The target is an aspartate/glutamate racemase family protein from Comamonadaceae.

Target sequence: MLDTRFPRPPGDVGHPDAFGVPVRRHVVRGAWPGTIVQTAAGLRAAGVAPAFVRAVQALEAEGARAVTTSCGFLVLLQDELQAAARVPVVTSSLLQLPGLLAHQARVGVLTISAAALGPEHLLAAGVPAGRLADVVVQGVDPAGEFATAILGNRDTLDMDKASREVVDAALALRRREPSLQAVVLECTNLPPYRQAVEAATGLKTWALTDDERLLRPWC

Starting minibinder sequence: MSDYDDFDRRLREFAEGVERLLKGSLSKDEYYILRWSIRQLRDEAEERGYDGAYQSAVALLEIIDKNR

Here is the predicted structure of the unmutated complex.
Amino acid sequence: MLDTRFPRPPGDVGHPDAFGVPVRRHVVRGAWPGTIVQTAAGLRAAGVAPAFVRAVQALEAEGARAVTTSCGFLVLLQDELQAAARVPVVTSSLLQLPGLLAHQARVGVLTISAAALGPEHLLAAGVPAGRLADVVVQGVDPAGEFATAILGNRDTLDMDKASREVVDAALALRRREPSLQAVVLECTNLPPYRQAVEAATGLKTWALTDDERLLRPWC
Amino acid sequence: MSDYDDFDRRLREFAEGVERLLKGSLSKDEYYILRWSIRQLRDEAEERGYDGAYQSAVALLEIIDKNR
């Protein structure tokens, strides 16, 4: 759904084989990563919601049985986008947080931007306000290869550097909260690195590609 | 805008939230949101070595914990 130029390796949500089912993509022109990776106030000021509503409606009209996004920060639009469609709309891997919190005392979130990801995103994902303390948010290095390539919408990405940065962030998350058993990969560009994260931390990773609403058999 | 400017802006907003807490004008949900936000800033500031922002966040949390 985002208008992007950076590589999408196998495992990335934007890669053709990410879900193991046929995927139709609808690019929202002018919806760049820097426009969408924002605080709630910043996203509202960008005025992008109508374009995403139209994209959801177009995909449904084309026969989509479920709709998802290529940026986890679009969870802020979850209710509005779901209201625009009869099929399930799954905006973000963050939507898995309530289910994980039902069975775990603490859940981690690994994000492209800890500065931009706020309590409004977690609340929009369905985390009750009283459980916010149980969600531990860790960002990648904002000056690093992963963040600058993606947020700057570059056409190159050094995957070895990015992998080290993502693993370093996951290790920092683990040190902040040693009791964690799981981490949600908020950014749709993080799944290519999930094996490296799991190997380094012992955490179970949860990605958008794991959401059963996207993979469930249709009636 | 620099990281210092971003931390300073967020800290001013949180200080306003703490003033509302002290006046008894925060809802329970607003309290949870404020506390989570200050803790997140504290941890970010510590990780990045911004000692002034870290100490400010700790001071705000001490006020919050005293006034639960």

All structures and outcomes here are computed rather than measured, and real binding may differ.

## Round 1: position 40

The substitution is Q to L at position 40, in the binder's second helix, where Q40 hydrogen-bonds to the backbone of V137 in a target strand. There is reason to expect that it makes binding much weaker. The variant has no reliable bound structure. Leucine's side chain cannot form hydrogen bonds, so the likely cost is a target backbone group left without its partner. The starting design remains the baseline, the best design so far.

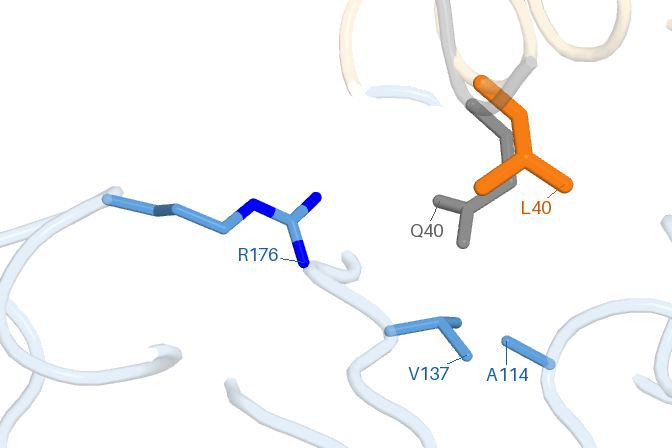
Q to L at position 40 near target A114, V137 and R176, with the old side chain gray, the new one orange and target residues blue. Here and below, any dashes link polar atoms that lie close in one sampled model; only those that persist from model to model count as bonds in the text.

## Round 2: position 43

The substitution is D to N at position 43. The binder's D43 rests against target R176 and forms a salt bridge with it. Predicted affinity after the change stands above that of the baseline.

N43 still lies against R176, now with a hydrogen bond. The binder's E46 and E47 both gain salt bridges to that arginine, although its R42 also brings a positive charge close. A neutral amide may hold R176 while freeing it to pair with the acids further along the helix. N43 is carried forward.

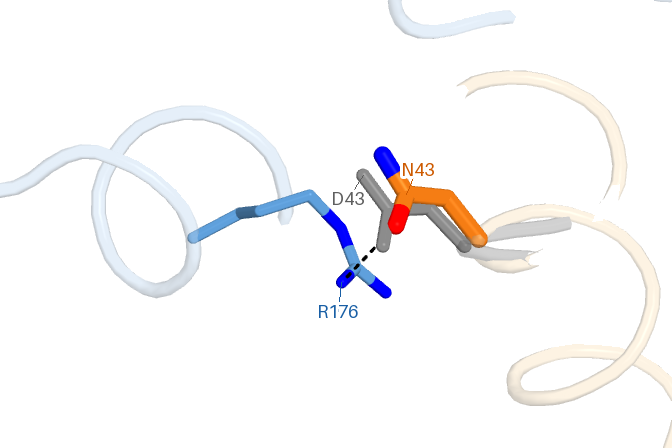
D to N at position 43, with target R176.

## Round 3: position 36

The substitution is W to A at position 36. The binder's W36 nestles against target G118, P119, L122, L132 and V137 and hydrogen-bonds to the backbone of L132 and V135. The predicted call: far worse.

The model cannot place this variant on the target with confidence. A methyl group can neither fill the space of an indole ring nor replace its NH donor, which suggests that W36 anchors the interface. The baseline keeps it.

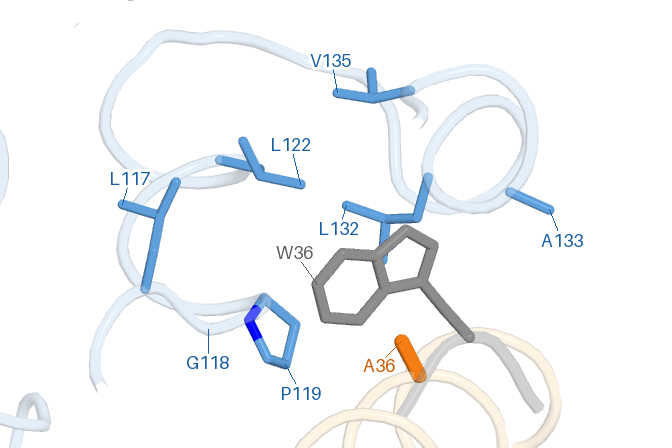
W to A at position 36, with target residues including P119, L122, L132 and V135.

## Round 4: positions 29, 32 and 43

This round combines D to Y at position 29, Y to W at position 32 and N to Q at position 43. In the baseline, D29 touches target A129, Y32 covers A129 and G130, and N43 hydrogen-bonds to target R176. What the variant is expected to do to binding is reduce it sharply.

No dependable complex emerges. Larger rings might crowd the target helix at A129, or the longer amide might misplace R176, but the effects cannot be separated. None of the substitutions is kept.

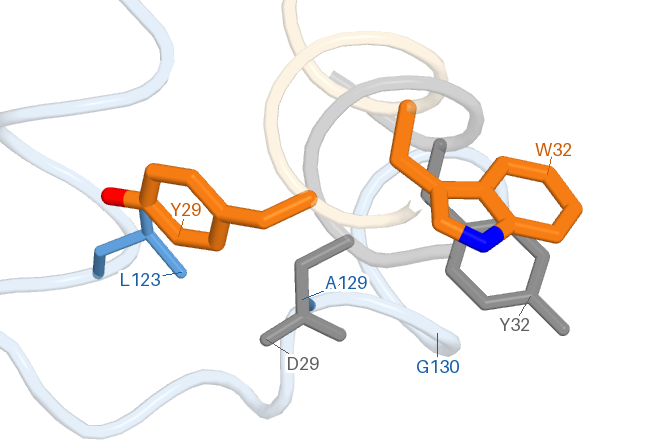
Y to W at position 32 and D to Y at position 29, with target L123, A129 and G130.

## Round 5: position 32

The substitution is Y to L at position 32, replacing the binder ring that lies over target A129 and G130. There is reason to expect that binding becomes neither stronger nor weaker. L32 keeps the contact with A129 and loses the one with G130. These small target residues apparently need only modest cover, which an aliphatic side chain can supply. Y32 stays in the baseline.

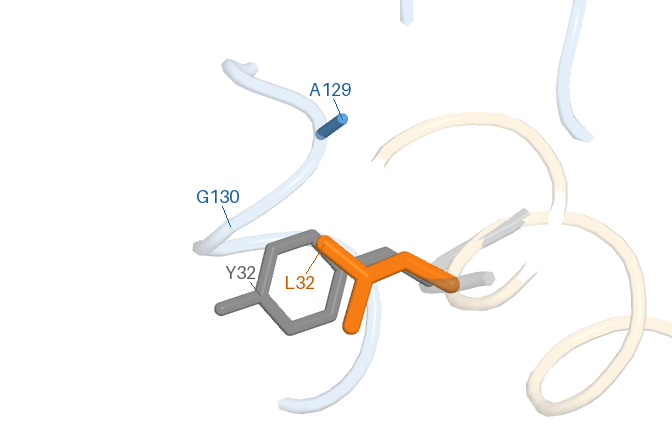
Y to L at position 32, with target A129 and G130.

## Round 6: position 47

The substitution is E to D at position 47. The binder's E47 hydrogen-bonds to target Q138 and forms a salt bridge with target R176. Modelled affinity after the change stands above that of the baseline.

D47 keeps both interactions. Elsewhere, the binder's Q40 now packs against target V137, and its R42 is no longer close to R176. The shorter acid has less flexibility to lose on binding and may let the helix settle more snugly, with less repulsion. D47 joins N43 in the baseline.

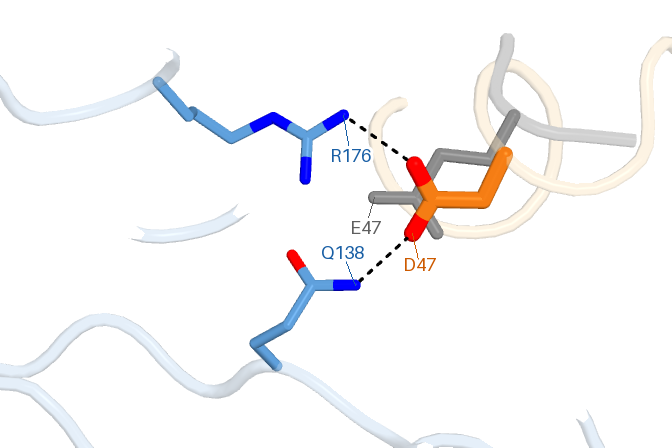
E to D at position 47, with target Q138 and R176.

## Round 7: positions 36, 40 and 48

The substitutions are W to L at position 36, Q to W at position 40 and R to F at position 48. The binder's W36 occupies the site around target L122 and L132, Q40 bonds to the backbone of target V137, and R48 leans on target P142. The predicted call: far worse.

The variant's placement is uncertain. Positions 36 and 40 have each proved sensitive alone, so losing either original residue could account for this, and little can be learned about F48. The baseline is unchanged.

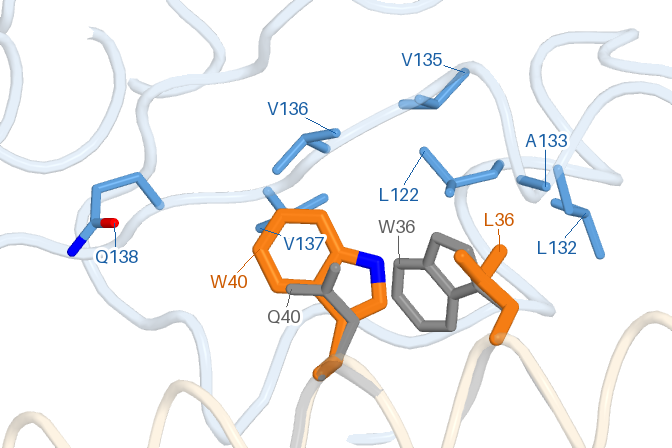
W to L at position 36 and Q to W at position 40, laid onto the earlier design's pose, with target residues including L122, L132, V135 and V137.

## Round 8: position 32

The substitution is Y to H at position 32, where the binder's tyrosine meets target A129 and G130. What this variant is predicted to do to binding is essentially nothing. H32 reaches both target residues, so a smaller, more polar ring seems to cover them adequately. The baseline retains Y32.

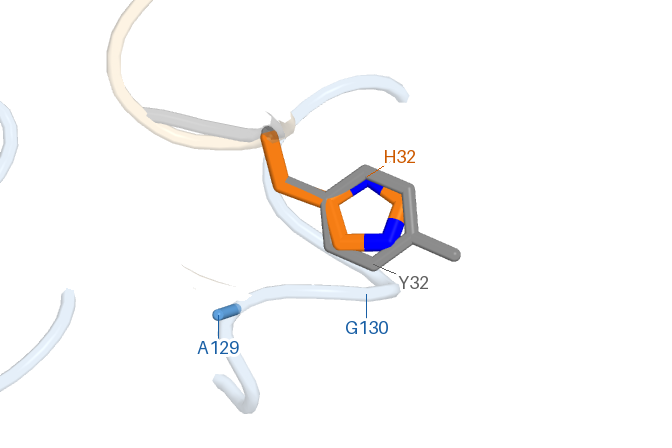
Y to H at position 32, with target A129 and G130.

## Round 9: position 33

The substitution is I to H at position 33. The binder's I33 sits against P119 and L123 on a target helix. There is reason to expect that the change makes binding much weaker.

The model finds no convincing way to dock the variant. Proline and leucine offer a nonpolar surface that suits a branched hydrocarbon, whereas histidine would probably bury polar nitrogens there without partners. I33 stays.

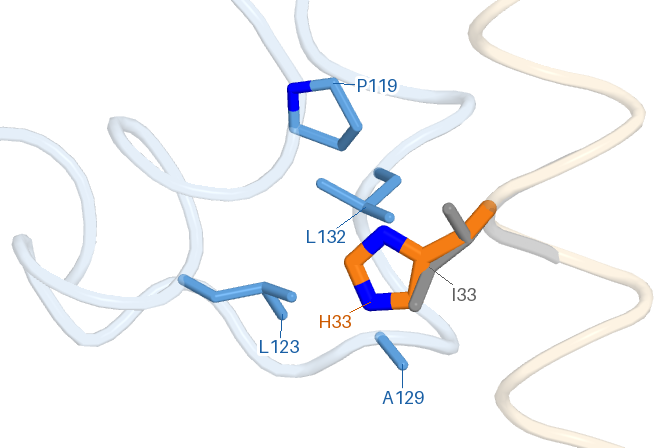
I to H at position 33, laid onto the earlier design's pose, with target P119, L123, A129 and L132.

## Round 10: position 32

Y to L at position 32 returns, now on the baseline carrying D47, where Y32 still covers target A129 and G130. Computed affinity stands level with that of the baseline. As in round 5, L32 touches only A129, again suggesting that contact with G130 adds little. The substitution is not adopted.

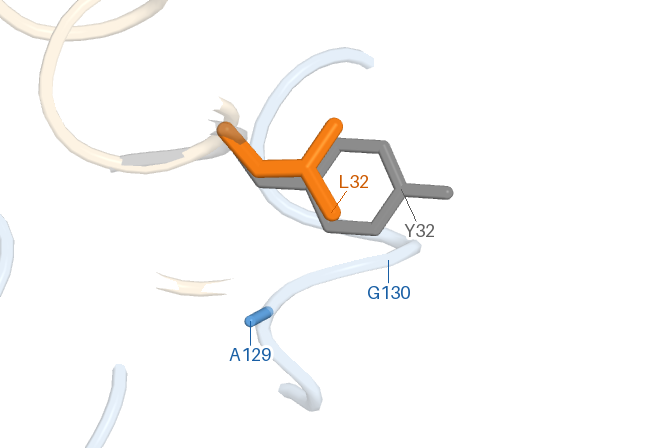
Y to L at position 32, with target A129 and G130.

## Round 11: positions 32, 36 and 47

This round makes Y to Q at position 32, W to M at position 36 and D to H at position 47. The outgoing Y32 touches target A129 and G130, W36 sits among target P119, L122 and L132, and D47 links target Q138 and R176. The predicted call: far worse.

No trustworthy bound arrangement appears. Methionine lacks tryptophan's flat ring and donor, and histidine lacks the negative charge that suits R176. Round 3 makes W36 a natural suspect, but no single substitution is isolated. All are discarded.

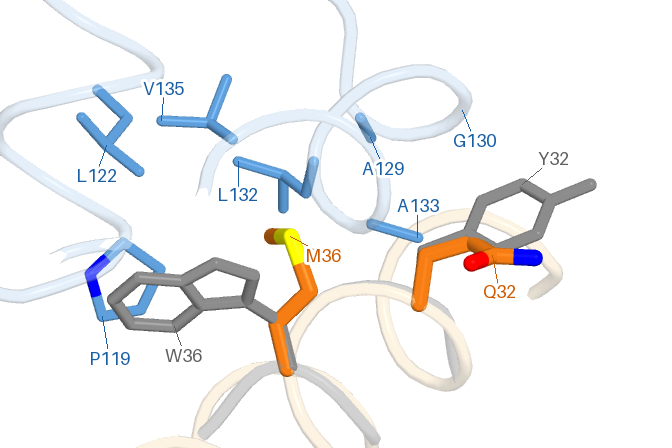
W to M at position 36 and Y to Q at position 32, laid onto the earlier design's pose, with target residues including L122, A129, G130 and L132.

## Round 12: positions 32, 33 and 46

The substitutions are Y to F at position 32, I to M at position 33 and E to H at position 46. The binder's Y32 lies over target A129 and G130, I33 meets target P119 and L123, and E46 pairs with target R176. What the variant is expected to do to binding is reduce it greatly.

Its position on the target is unresolved. Since position 32 accepts leucine and histidine, the altered shape at 33 or the missing acid at 46 seems a likelier cause than F32. The baseline stands.

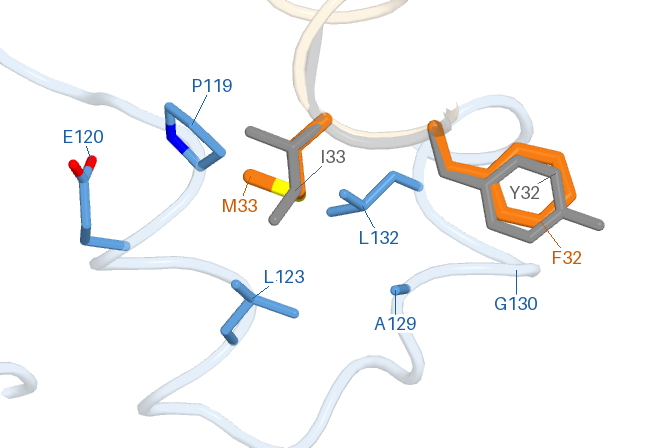
Y to F at position 32 and I to M at position 33, laid onto the earlier design's pose, with target residues including P119, L123, A129 and G130.

## Round 13: position 39

The substitution is R to A at position 39, where the binder's arginine only grazes target E177. There is reason to expect that binding is neither stronger nor weaker. A39 makes no lasting contact with the target, while the binder's N43 gains a hydrogen bond to target R176 involving the backbone. Position 39 appears peripheral, and R39 is retained.

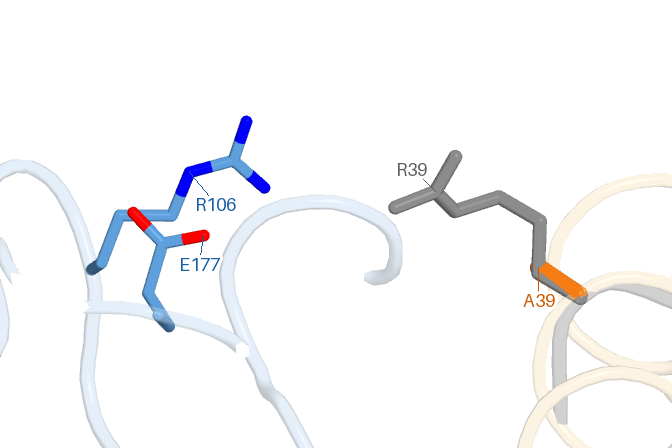
R to A at position 39, with target R106 and E177.

## Round 14: positions 36, 37 and 44

This round combines W to Q at position 36, S to F at position 37 and E to Y at position 44. The binder's W36 fills the site by target L122 and L132, S37 brushes target P119, and E44 rests on target A114. Predicted affinity stands far below that of the baseline.

The model gives no credible complex. Glutamine can donate a hydrogen bond but offers little nonpolar surface, and the added rings may also crowd the interface. Their shares are unknown, and none is carried forward.

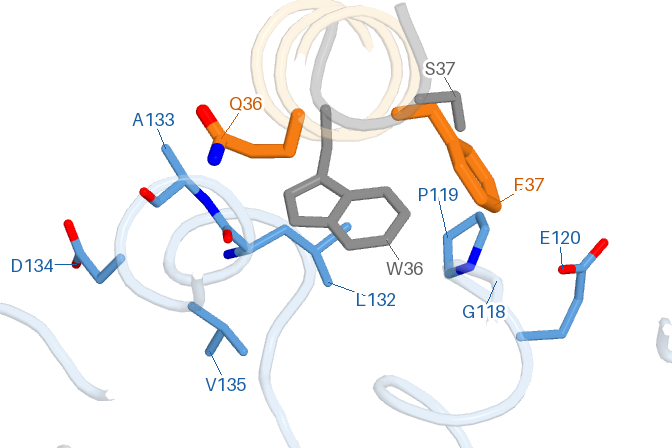
W to Q at position 36 and S to F at position 37, laid onto the earlier design's pose, with target residues including G118, P119, L132 and V135.

## Round 15: position 32

The substitution is Y to P at position 32, the binder's contact with target A129 and G130. The predicted call: worse.

P32 touches only A129, and the binder's D29 loses its own contact with that residue. Leucine gives up G130 without penalty, so the likelier cause is proline's backbone, which lacks an amide hydrogen and may distort the start of the helix. Y32 remains.

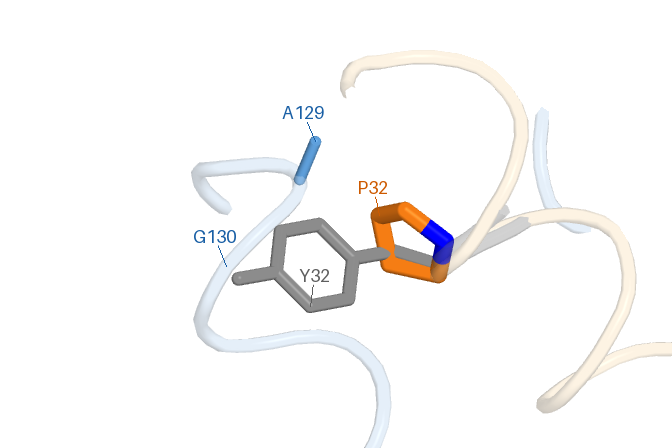
Y to P at position 32, with target A129 and G130.

## Round 16: positions 32, 44 and 47

The substitutions are Y to W at position 32, E to D at position 44 and D to Q at position 47. In the baseline, Y32 covers target A129 and G130, E44 lies against target A114, and D47 engages target Q138 and R176. What the variant is predicted to do to binding is reduce it substantially.

W32 keeps the tyrosine's contacts, but D44 leaves A114 and only skims target A115. Q47 holds the hydrogen bond to Q138 without the salt bridge, and the binder's Q40 stops packing against target V137. These losses point toward positions 44 and 47, without distinguishing them. The baseline is unchanged.

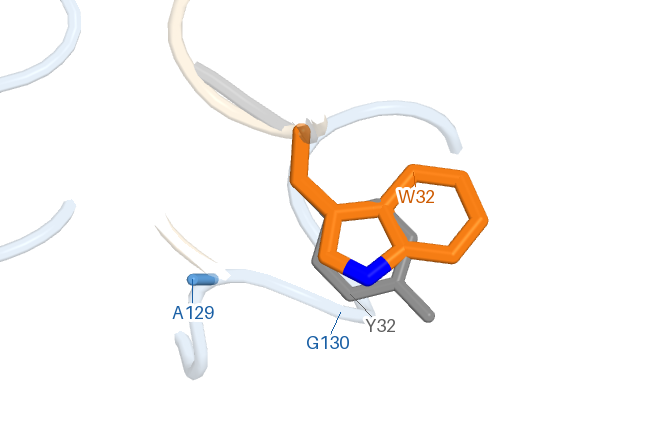
Y to W at position 32, with target A129 and G130.

## Round 17: positions 6, 32 and 52

This round makes D to Y at position 6, Y to H at position 32 and G to D at position 52. D6 and G52, in the binder's first and third helices, have no stable target contacts, while Y32 covers target A129 and G130. There is reason to expect that the combination makes binding stronger.

Y6 now packs against A115 in a target loop, H32 keeps the tyrosine's contacts, and D52 makes no steady contact. H32 alone is neutral in round 8, so the gain may come from Y6 widening the interface or from D52 affecting the binder's fold, though neither is tested alone. All three are carried forward.

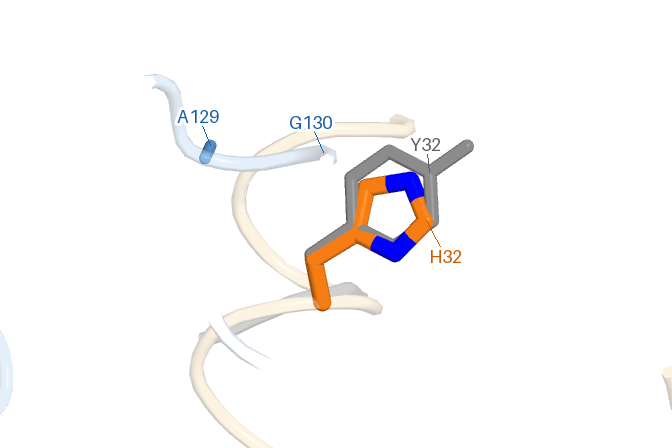
Y to H at position 32, with target A129 and G130.

## The resulting design

The best design overall is the round 17 variant, which differs from the start by Y6, H32, N43, D47 and D52. It is predicted to bind far better than the starting design, with a confidently modelled interface.

Final sequence: MSDYDYFDRRLREFAEGVERLLKGSLSKDEYHILRWSIRQLRNEAEDRGYDDAYQSAVALLEIIDKNR

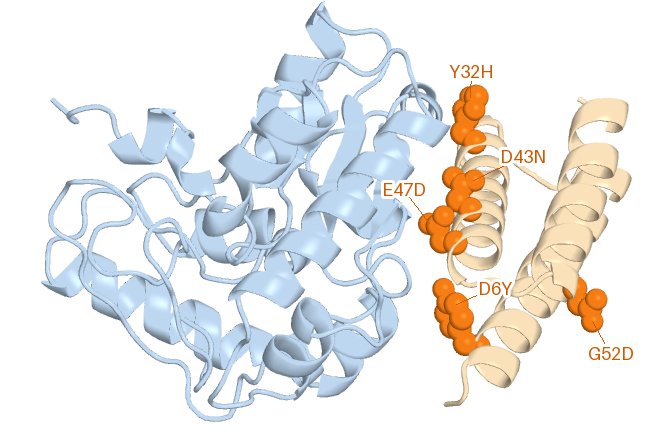
The whole final complex, with the target pale blue, the binder pale orange and side chains that differ from the start as orange spheres.

## What the target favors

The predictions favor a binder whose second helix carries the interface through positions 33, 36 and 40. Position 36 calls for tryptophan, which combines broad packing around target P119, L122 and L132 with hydrogen bonding to the target backbone. Position 33 suits a nonpolar side chain such as isoleucine against target P119 and L123, and position 40 a glutamine that can bond to the backbone of target V137.

Around target R176, the favored arrangement is neutral asparagine at binder position 43 with acids at 46 and 47, where aspartate is preferred to glutamate and also reaches target Q138. The edges look more forgiving: position 32 accepts tyrosine, histidine or leucine, and position 39 accepts alanine. A tyrosine at position 6 may add useful contact with target A115.

The predictions argue against replacing W36, putting a polar ring at 33, removing the hydrogen-bonding side chain at 40 or placing proline at 32. Removing the acids at 46 and 47 also looks risky, though that evidence comes only from combined substitutions.